# Side-chain swaps in a minibinder against an Enterobacterales DUF4440 domain-containing protein

Target sequence: MTVVLDEIKALECSLHGVRRKDKLWLEKVLHADFREITRSGVMVDRQQTVAALTAETQDLRLEAEGFQLQTLNESCVILTYKTFLNRGNENRRYTLRASCWTNAGGTGWQMIFHQGTPAAETLTCG

Starting binder, 91 residues: SPPPEAYFSAADLAVIANGEPEEILKVLERRLNEALDAGDREAAEAVVEVARRALIRVLADPSVSEEMKEEFKERRLHMRAQVYDQFPIPL

Computed backbone of the complex, before any changes:
């Protein structure tokens, strides 16, 4: 569903910049049962995620690309993509990402699951 | 929590306030390396914040060459990336 992809992509990308520290926005976007397996291998829930992001002191701007949507049904989709942080002249280091979004409550799409996985560096050797 | 300046010596703060851009970068990079080696998230984040503030001032200074402004941007981005790599956060 192209319209659903655009909507889910916009919601996902809203968490890659300035809005990622907005508690009210996070509480709208993150499902009550939200969990993440972080790129460092730690399991966090919604409350832990909101606390960590709202306490961030850095001005992070993640770049995202390679979005693909898998439609499981009309109220459940999986979004896959990859991100990098601008490192100046250094080679990019990607994090591969998957999110599960649900709209089963009928009140809008919310992220119920996220996982970040550091990309293998074998492709950077040239 | 303590202000970012609390994580620097008085001598380092004097260089950051009054030094040439390259001198400022060397102080920031040394202090960041110390924080990263110690696993000190608060200090590392403080250095990156001071680097961000210093960049704003450097970019606004007409006496600083465009080449040095670009170098400062690049090295600040590198410092931010080092902290992001060592101290991961959700999402």
């Amino acid at each position: 569903m192209t319209v659903v992809l655009d909507e889910i992509k916009a919601l996902e990308c809203s968490l890659h910049g300035v809005r990622r520290k907005d508690k009210l926005w996070l509480e709208k976007v993150l499902h009550a049962d939200f969990r993440e397996i972080t790129r460092s291998g730690v399991m966090v829930d919604r409350q832990q995620t909101v606390a960590a992001l709202t306490a961030e002191t850095q001005d992070l701007r993640l770049e995202a690309e390679g979005f693909q949507l898998q439609t499981l049904n009309e109220s459940c989709v999986i979004l896959t993509y990859k991100t990098f942080l601008n490192r100046g002249n250094e080679n990019r280091r990607y994090t591969l990402r998957a999110s599960c979004w649900t709209n089963a409550g009928g009140t809008g799409w919310q992220m119920i699951f996220h996982q970040g996985t550091p990309a293998a560096e074998t492709l950077t050797c040239g | 929590s303590p202000p970012p300046e609390a994580y620097f010596s008085a001598a380092d703060l004097a260089v950051i306030a009054n030094g040439e851009p390259e001198e400022i970068l060397k102080v920031l990079e040394r202090r960041l390396n110390e924080a990263l080696d110690a696993g000190d998230r608060e200090a590392a984040e403080a250095v990156v914040e001071v680097a961000r503030r210093a960049l704003i001032r450097v970019l606004a200074d007409p006496s600083v060459s465009e080449e040095m402004k670009e170098e400062f941007k690049e090295r600040r981005l590198h410092m931010r990336a080092q902290v992001y790599d060592q101290f991961p956060i959700p999402l």

The binder met the DUF4440 protein mainly through helix 4 and the tail that follows it. The helix lay against target loops around R39, Q58–L62 and L85–R93, while the tail reached target T49, L53, M111 and H114. All structures and outcomes here came from computation, not experiment. Every swap was made in the binder, and each mutant was built on and compared with the running best, initially the starting design.

## 1. Y84->F

Y84 packed against target R39, L60, L62 and L85, hydrogen-bonding to R39 through both backbone and side chain. The modelled interface deteriorated. Phenylalanine kept the packing and backbone bond, so the missing hydroxyl bond was the likely cost.

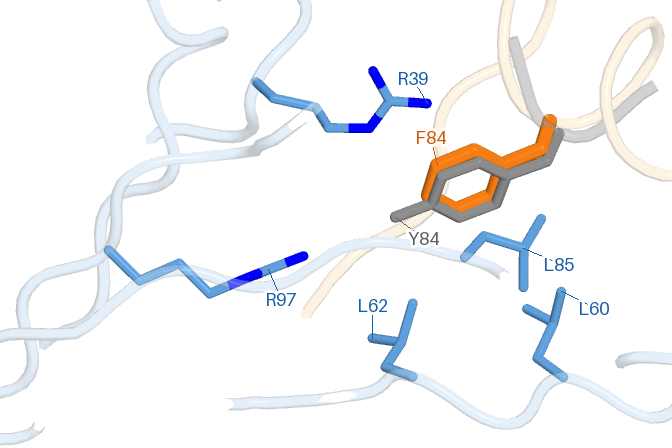
Y84->F near target R39, L60, L62 and L85, with the old side chain gray, the new one orange and target residues blue. These views use one predicted model apiece and draw its polar contacts as dashes; a bond that most other predictions lack is treated as absent in the text.

## 2. R80->M + Y84->E + P88->Y

R80 bonded to the target's D59 backbone and touched its L85, Y84 lay against target R39 and the leucines, and P88 rested on target S40. Together the swaps were expected to hurt badly. The pose shifted: M80 only grazed target Q58, E84 bonded to target T57 and Q58, and Y88 found no stable partner. No single swap could be blamed.

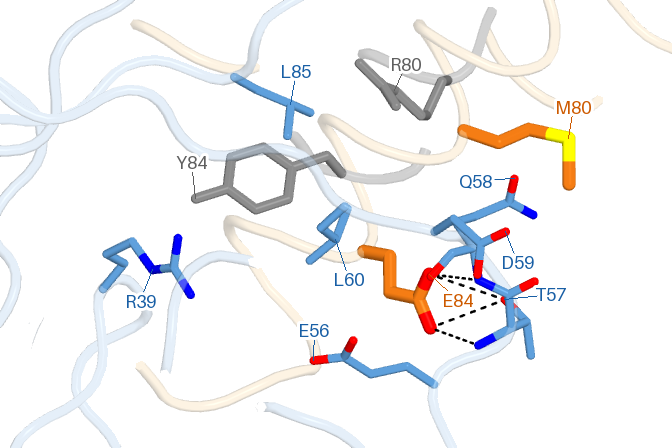
Y84->E and R80->M near target R39, T57, Q58 and D59.

## 3. Y84->W + P90->Q + L91->Y

Alongside Y84, this mutant altered P90, which touched target R20, V44, T49 and A52, and L91, which nestled among target T49, L53, M111 and H114. The modelled interface deteriorated severely, leaving no reliable pose. Crowding was plausible, since all three side chains grew.

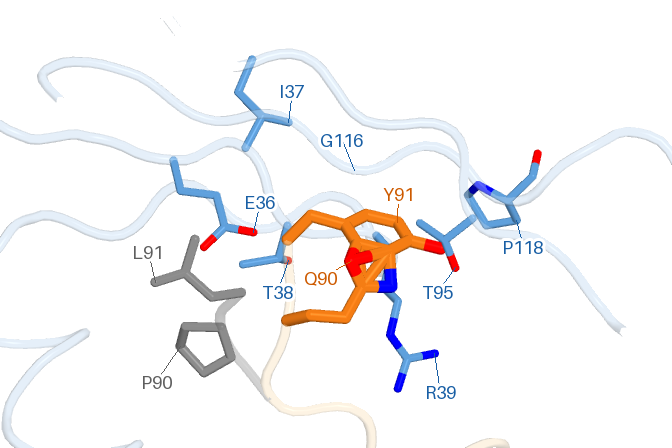
L91->Y and P90->Q, overlaid on the earlier pose, near target E36, T38 and R39.

## 4. D85->V

D85 formed salt bridges with target R87 and R93. Valine was expected to hurt greatly, and the binder could not be placed with confidence. The arginines probably needed a negative partner.

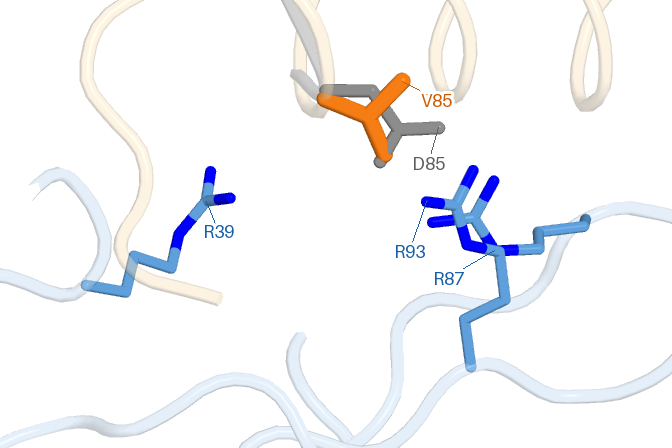
D85->V, overlaid on the earlier pose, near target R39, R87 and R93.

## 5. E74->N

E74 lay against target G88 and N89 and bonded to the N89 backbone. The modelled interface improved, making this the running best. The shorter, neutral amide kept the packing and bonded to N89 itself, perhaps fitting that loop better. Binder R76 and R80 gained salt bridges to target D59, although these had also appeared with Y84->F.

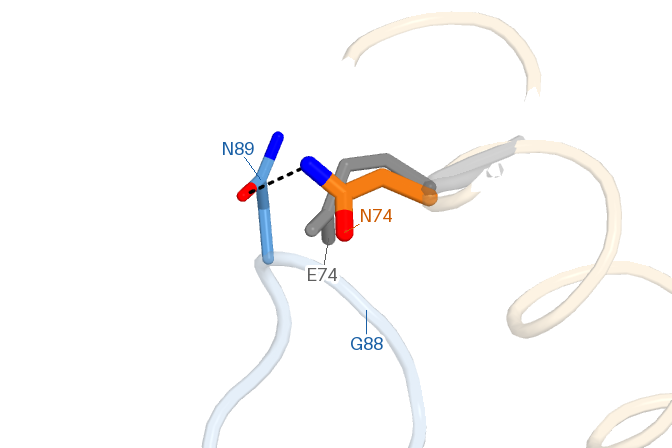
E74->N beside target G88 and N89.

## 6. D85->M

Methionine replaced the aspartate paired with target R87 and R93. A large deterioration of the modelled interface followed. The pose moved, M85 merely brushed target V42, and binder N74 lost its contacts. As with valine, the missing charge was the likely cause.

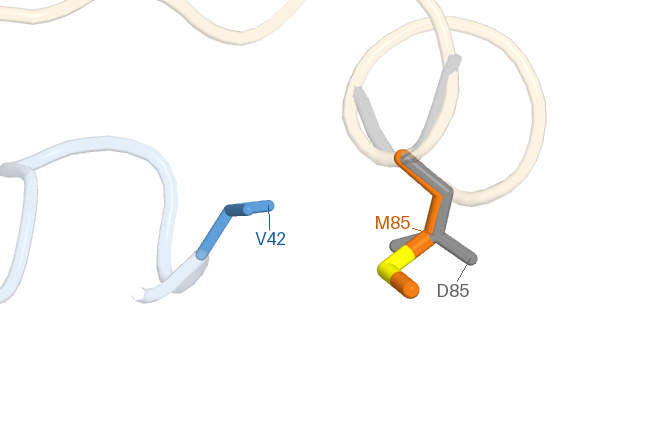
D85->M near target V42, with the old binder overlaid on the new pose.

## 7. Y84->R

In the running best, Y84 bonded to target R39 and R97 while packing against the leucines. This swap was expected to hurt severely, and no dependable pose emerged. A flexible cation presumably suited neither the leucines nor the neighboring arginines.

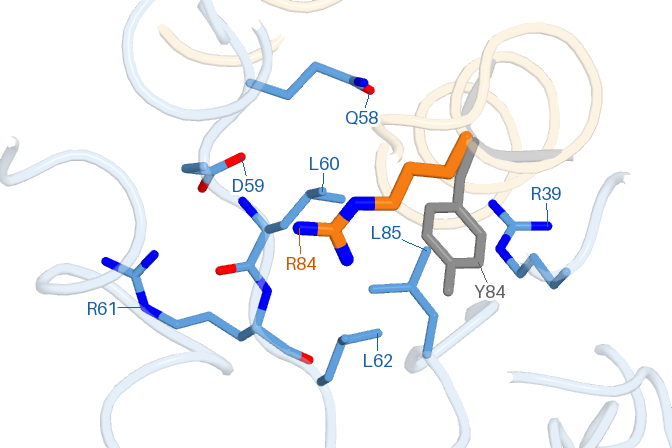
Y84->R, overlaid on the earlier pose, near target R39, L60, L62 and L85.

## 8. L77->F

L77 rested on target R87 and G88. The modelled interface deteriorated sharply. F77 touched target N86 and R87 instead, while binder N74 lost target N89 and binder R76 lost its salt bridge. The rigid ring may have been too bulky for this loop.

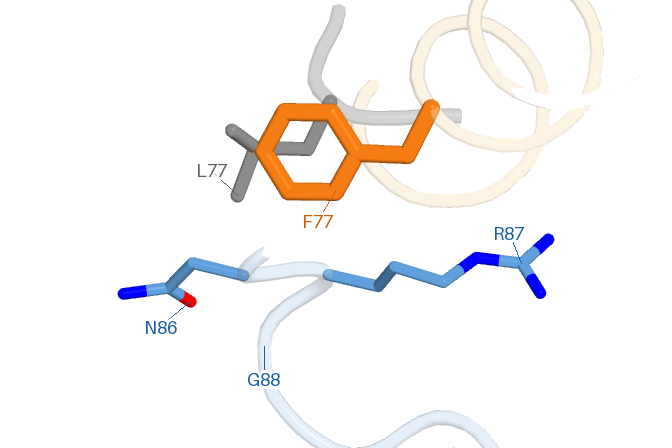
L77->F beside target N86, R87 and G88.

## 9. I89->P

I89, in the tail, packed against target L60. Proline was expected to help and was carried forward. It only skimmed target R20, E56 and L60, but binder P88 gained contact with target R39 and binder L91 with target F34, even as binder N74 lost target N89. A stiffer tail may have positioned its neighbors better.

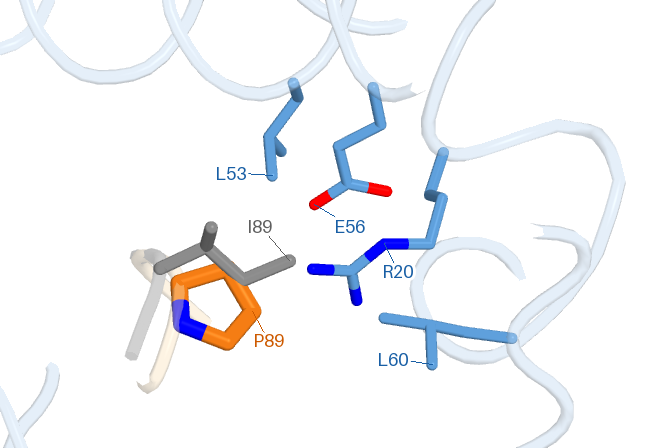
I89->P near target R20, L53, E56 and L60.

## 10. V48->A + E49->V + Q86->K

In helix 3, V48 packed against target Q58 and E49 grazed target T57; Q86 in helix 4 had no lasting contact. The modelled interface improved, and all three swaps joined the running best. The new side chains touched little or nothing, but binder E45 gained a backbone bond to target Q58, and binder R52 a salt bridge to target D59. Helix 3 may have settled closer, though no swap could be credited individually.

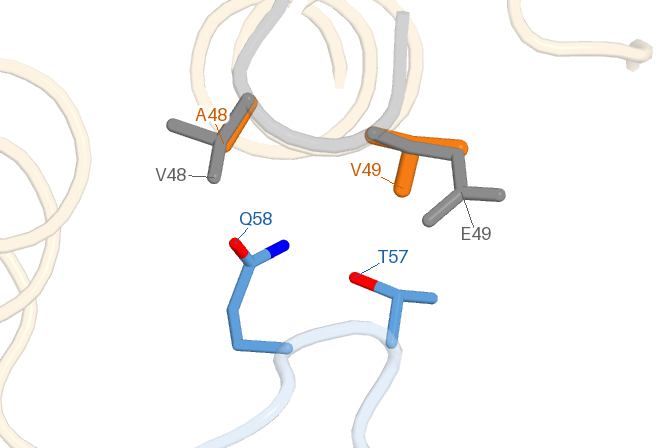
E49->V and V48->A near target T57 and Q58.

## 11. K26->R + E45->Q + S63->G

K26 and S63 had no persistent target contact, and E45 bonded through its backbone to target Q58. The modelled interface was essentially unchanged, so the running best stood. Q45 kept that bond, which needs no particular side chain, and the other two still lacked partners.

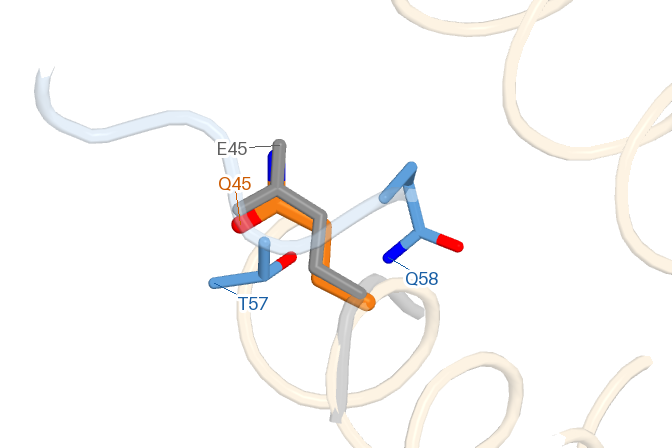
E45->Q near target T57 and Q58.

## 12. L91->W

L91 occupied a pocket of target F34, T49, L53, M111 and H114, its backbone bonded to target E36 and R97. Tryptophan was expected to hurt. It reached target L15 and bonded to H114, but left T49, and binder Y84 and P88 lost contacts with target R39. The larger ring probably displaced the tail.

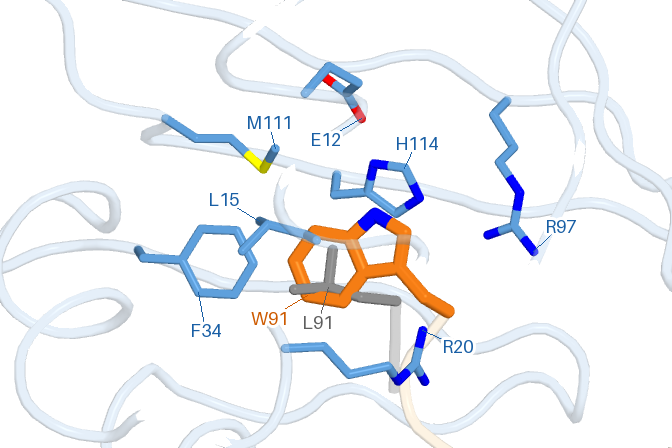
L91->W among target L15, F34, R97, M111 and H114.

## 13. E45->V + A81->I + L91->P

E45 bonded to target Q58, A81 touched target R87, and L91 filled the pocket. The modelled interface deteriorated drastically, with no credible pose. Bulk at 81 or a constrained terminal backbone could have contributed, but the effects were inseparable.

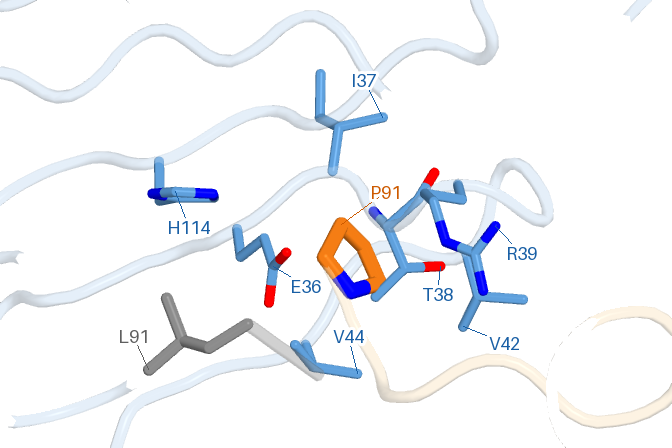
L91->P, overlaid on the earlier pose, near target E36, T38 and V44.

## 14. L77->V + A81->E + L91->F

L77 and A81 both leaned on target R87, while L91 sat beside target F34 and M111. The combination was expected to hurt greatly. Its pose was too uncertain for contacts to explain why.

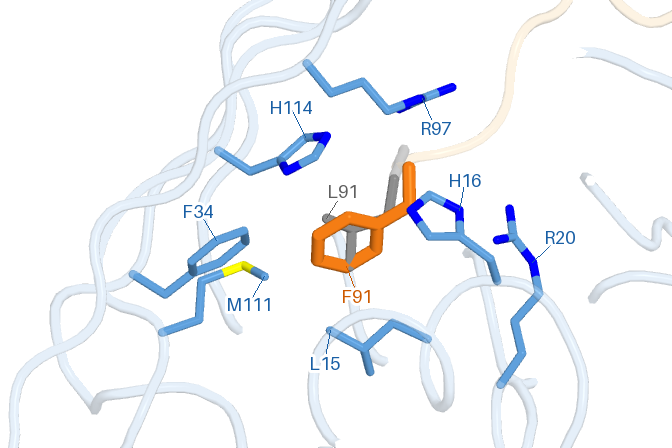
L91->F near target L15, F34, M111 and H114.

## 15. A81->L

Here only the methyl group facing target R87 was enlarged. The modelled interface deteriorated steeply. L81 added contact with target L85, but binder E45 and R52 lost target Q58 and D59, suggesting that the extra bulk levered helix 3 away.

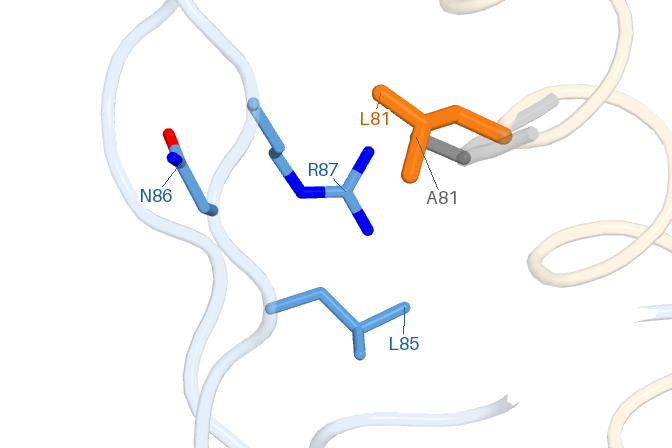
A81->L beside target L85, N86 and R87.

## 16. E45->D

E45 held target Q58 through a backbone bond. Aspartate was expected to make little difference and was not retained. D45 only brushed target T57 and Q58, but binder A48 and V83 gained packing on Q58, possibly compensating.

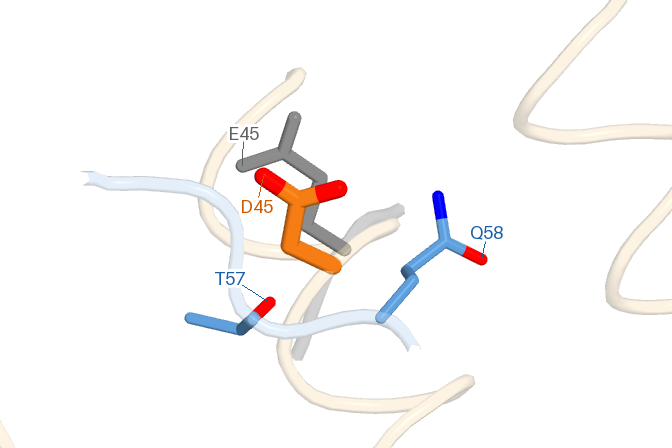
E45->D near target T57 and Q58.

## 17. A81->F

An aromatic ring replaced the alanine against target R87. This was expected to hurt heavily. F81 reached target L60, L85 and R87, yet binder E45, R52 and N74 all lost contacts. Like leucine, it seemed to wedge the surfaces apart.

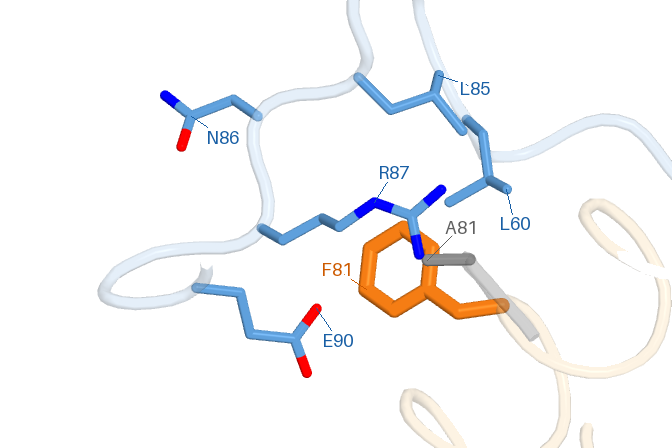
A81->F near target L60, L85 and R87.

## 18. L77->E

The leucine lying on target R87 and G88 became an acid. The modelled interface held roughly steady, and leucine stayed. E77 packed against target N86 and R87 and bonded to the G88 backbone, so shape apparently mattered more here than hydrophobicity.

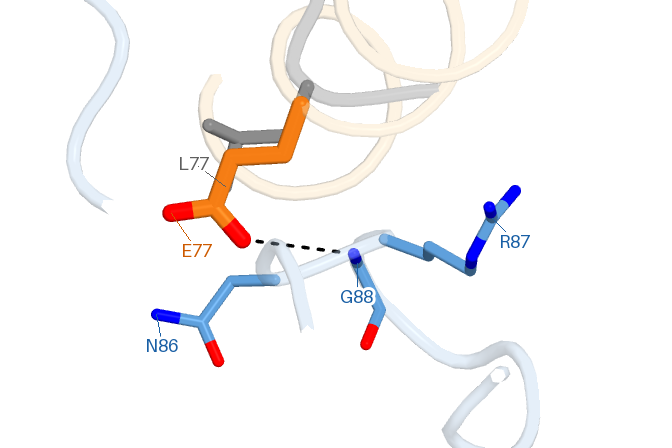
L77->E beside target N86, R87 and G88.

## The final design and what the target wants

The overall best was mutant 10, carrying V48->A + E49->V + E74->N + Q86->K + I89->P. Its modelled interface was confidently placed and greatly improved over the start.

Final binder: SPPPEAYFSAADLAVIANGEPEEILKVLERRLNEALDAGDREAAEAVAVVARRALIRVLADPSVSEEMKEEFKNRRLHMRAQVYDKFPPPL

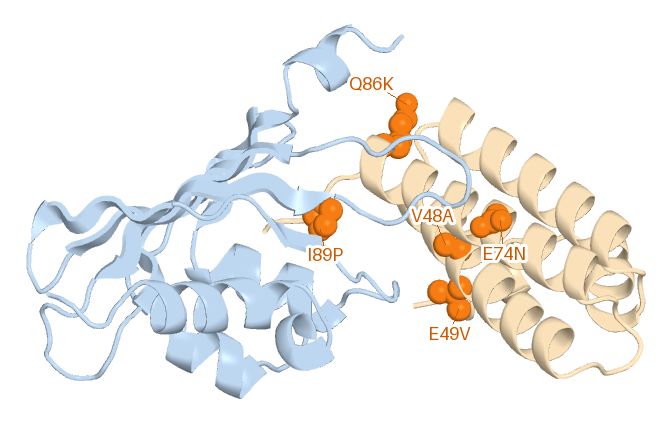
The final complex, with the target pale blue, the binder pale orange and side chains differing from the start as orange spheres.

The predictions favored three anchors on the binder: tyrosine at 84, offering a ring to the target's leucines and a hydroxyl to its arginines; aspartate at 85, facing target R87 and R93; and leucine at 91, filling the pocket by target F34 and M111. Binder position 81 appeared to need a side chain as small as alanine, while 77 accepted leucine or glutamate. Asparagine was preferred at 74 and proline at 89. In the final model, binder R52, R76 and R80 all paired with target D59, whereas position 45 had tolerated glutamine or aspartate.

The predictions argued against hydrophobic replacements at binder position 85, losing the hydroxyl or adding positive charge at 84, and extra bulk at 77, 81 or 91. Larger side chains there often gained local contacts at the expense of others across the interface.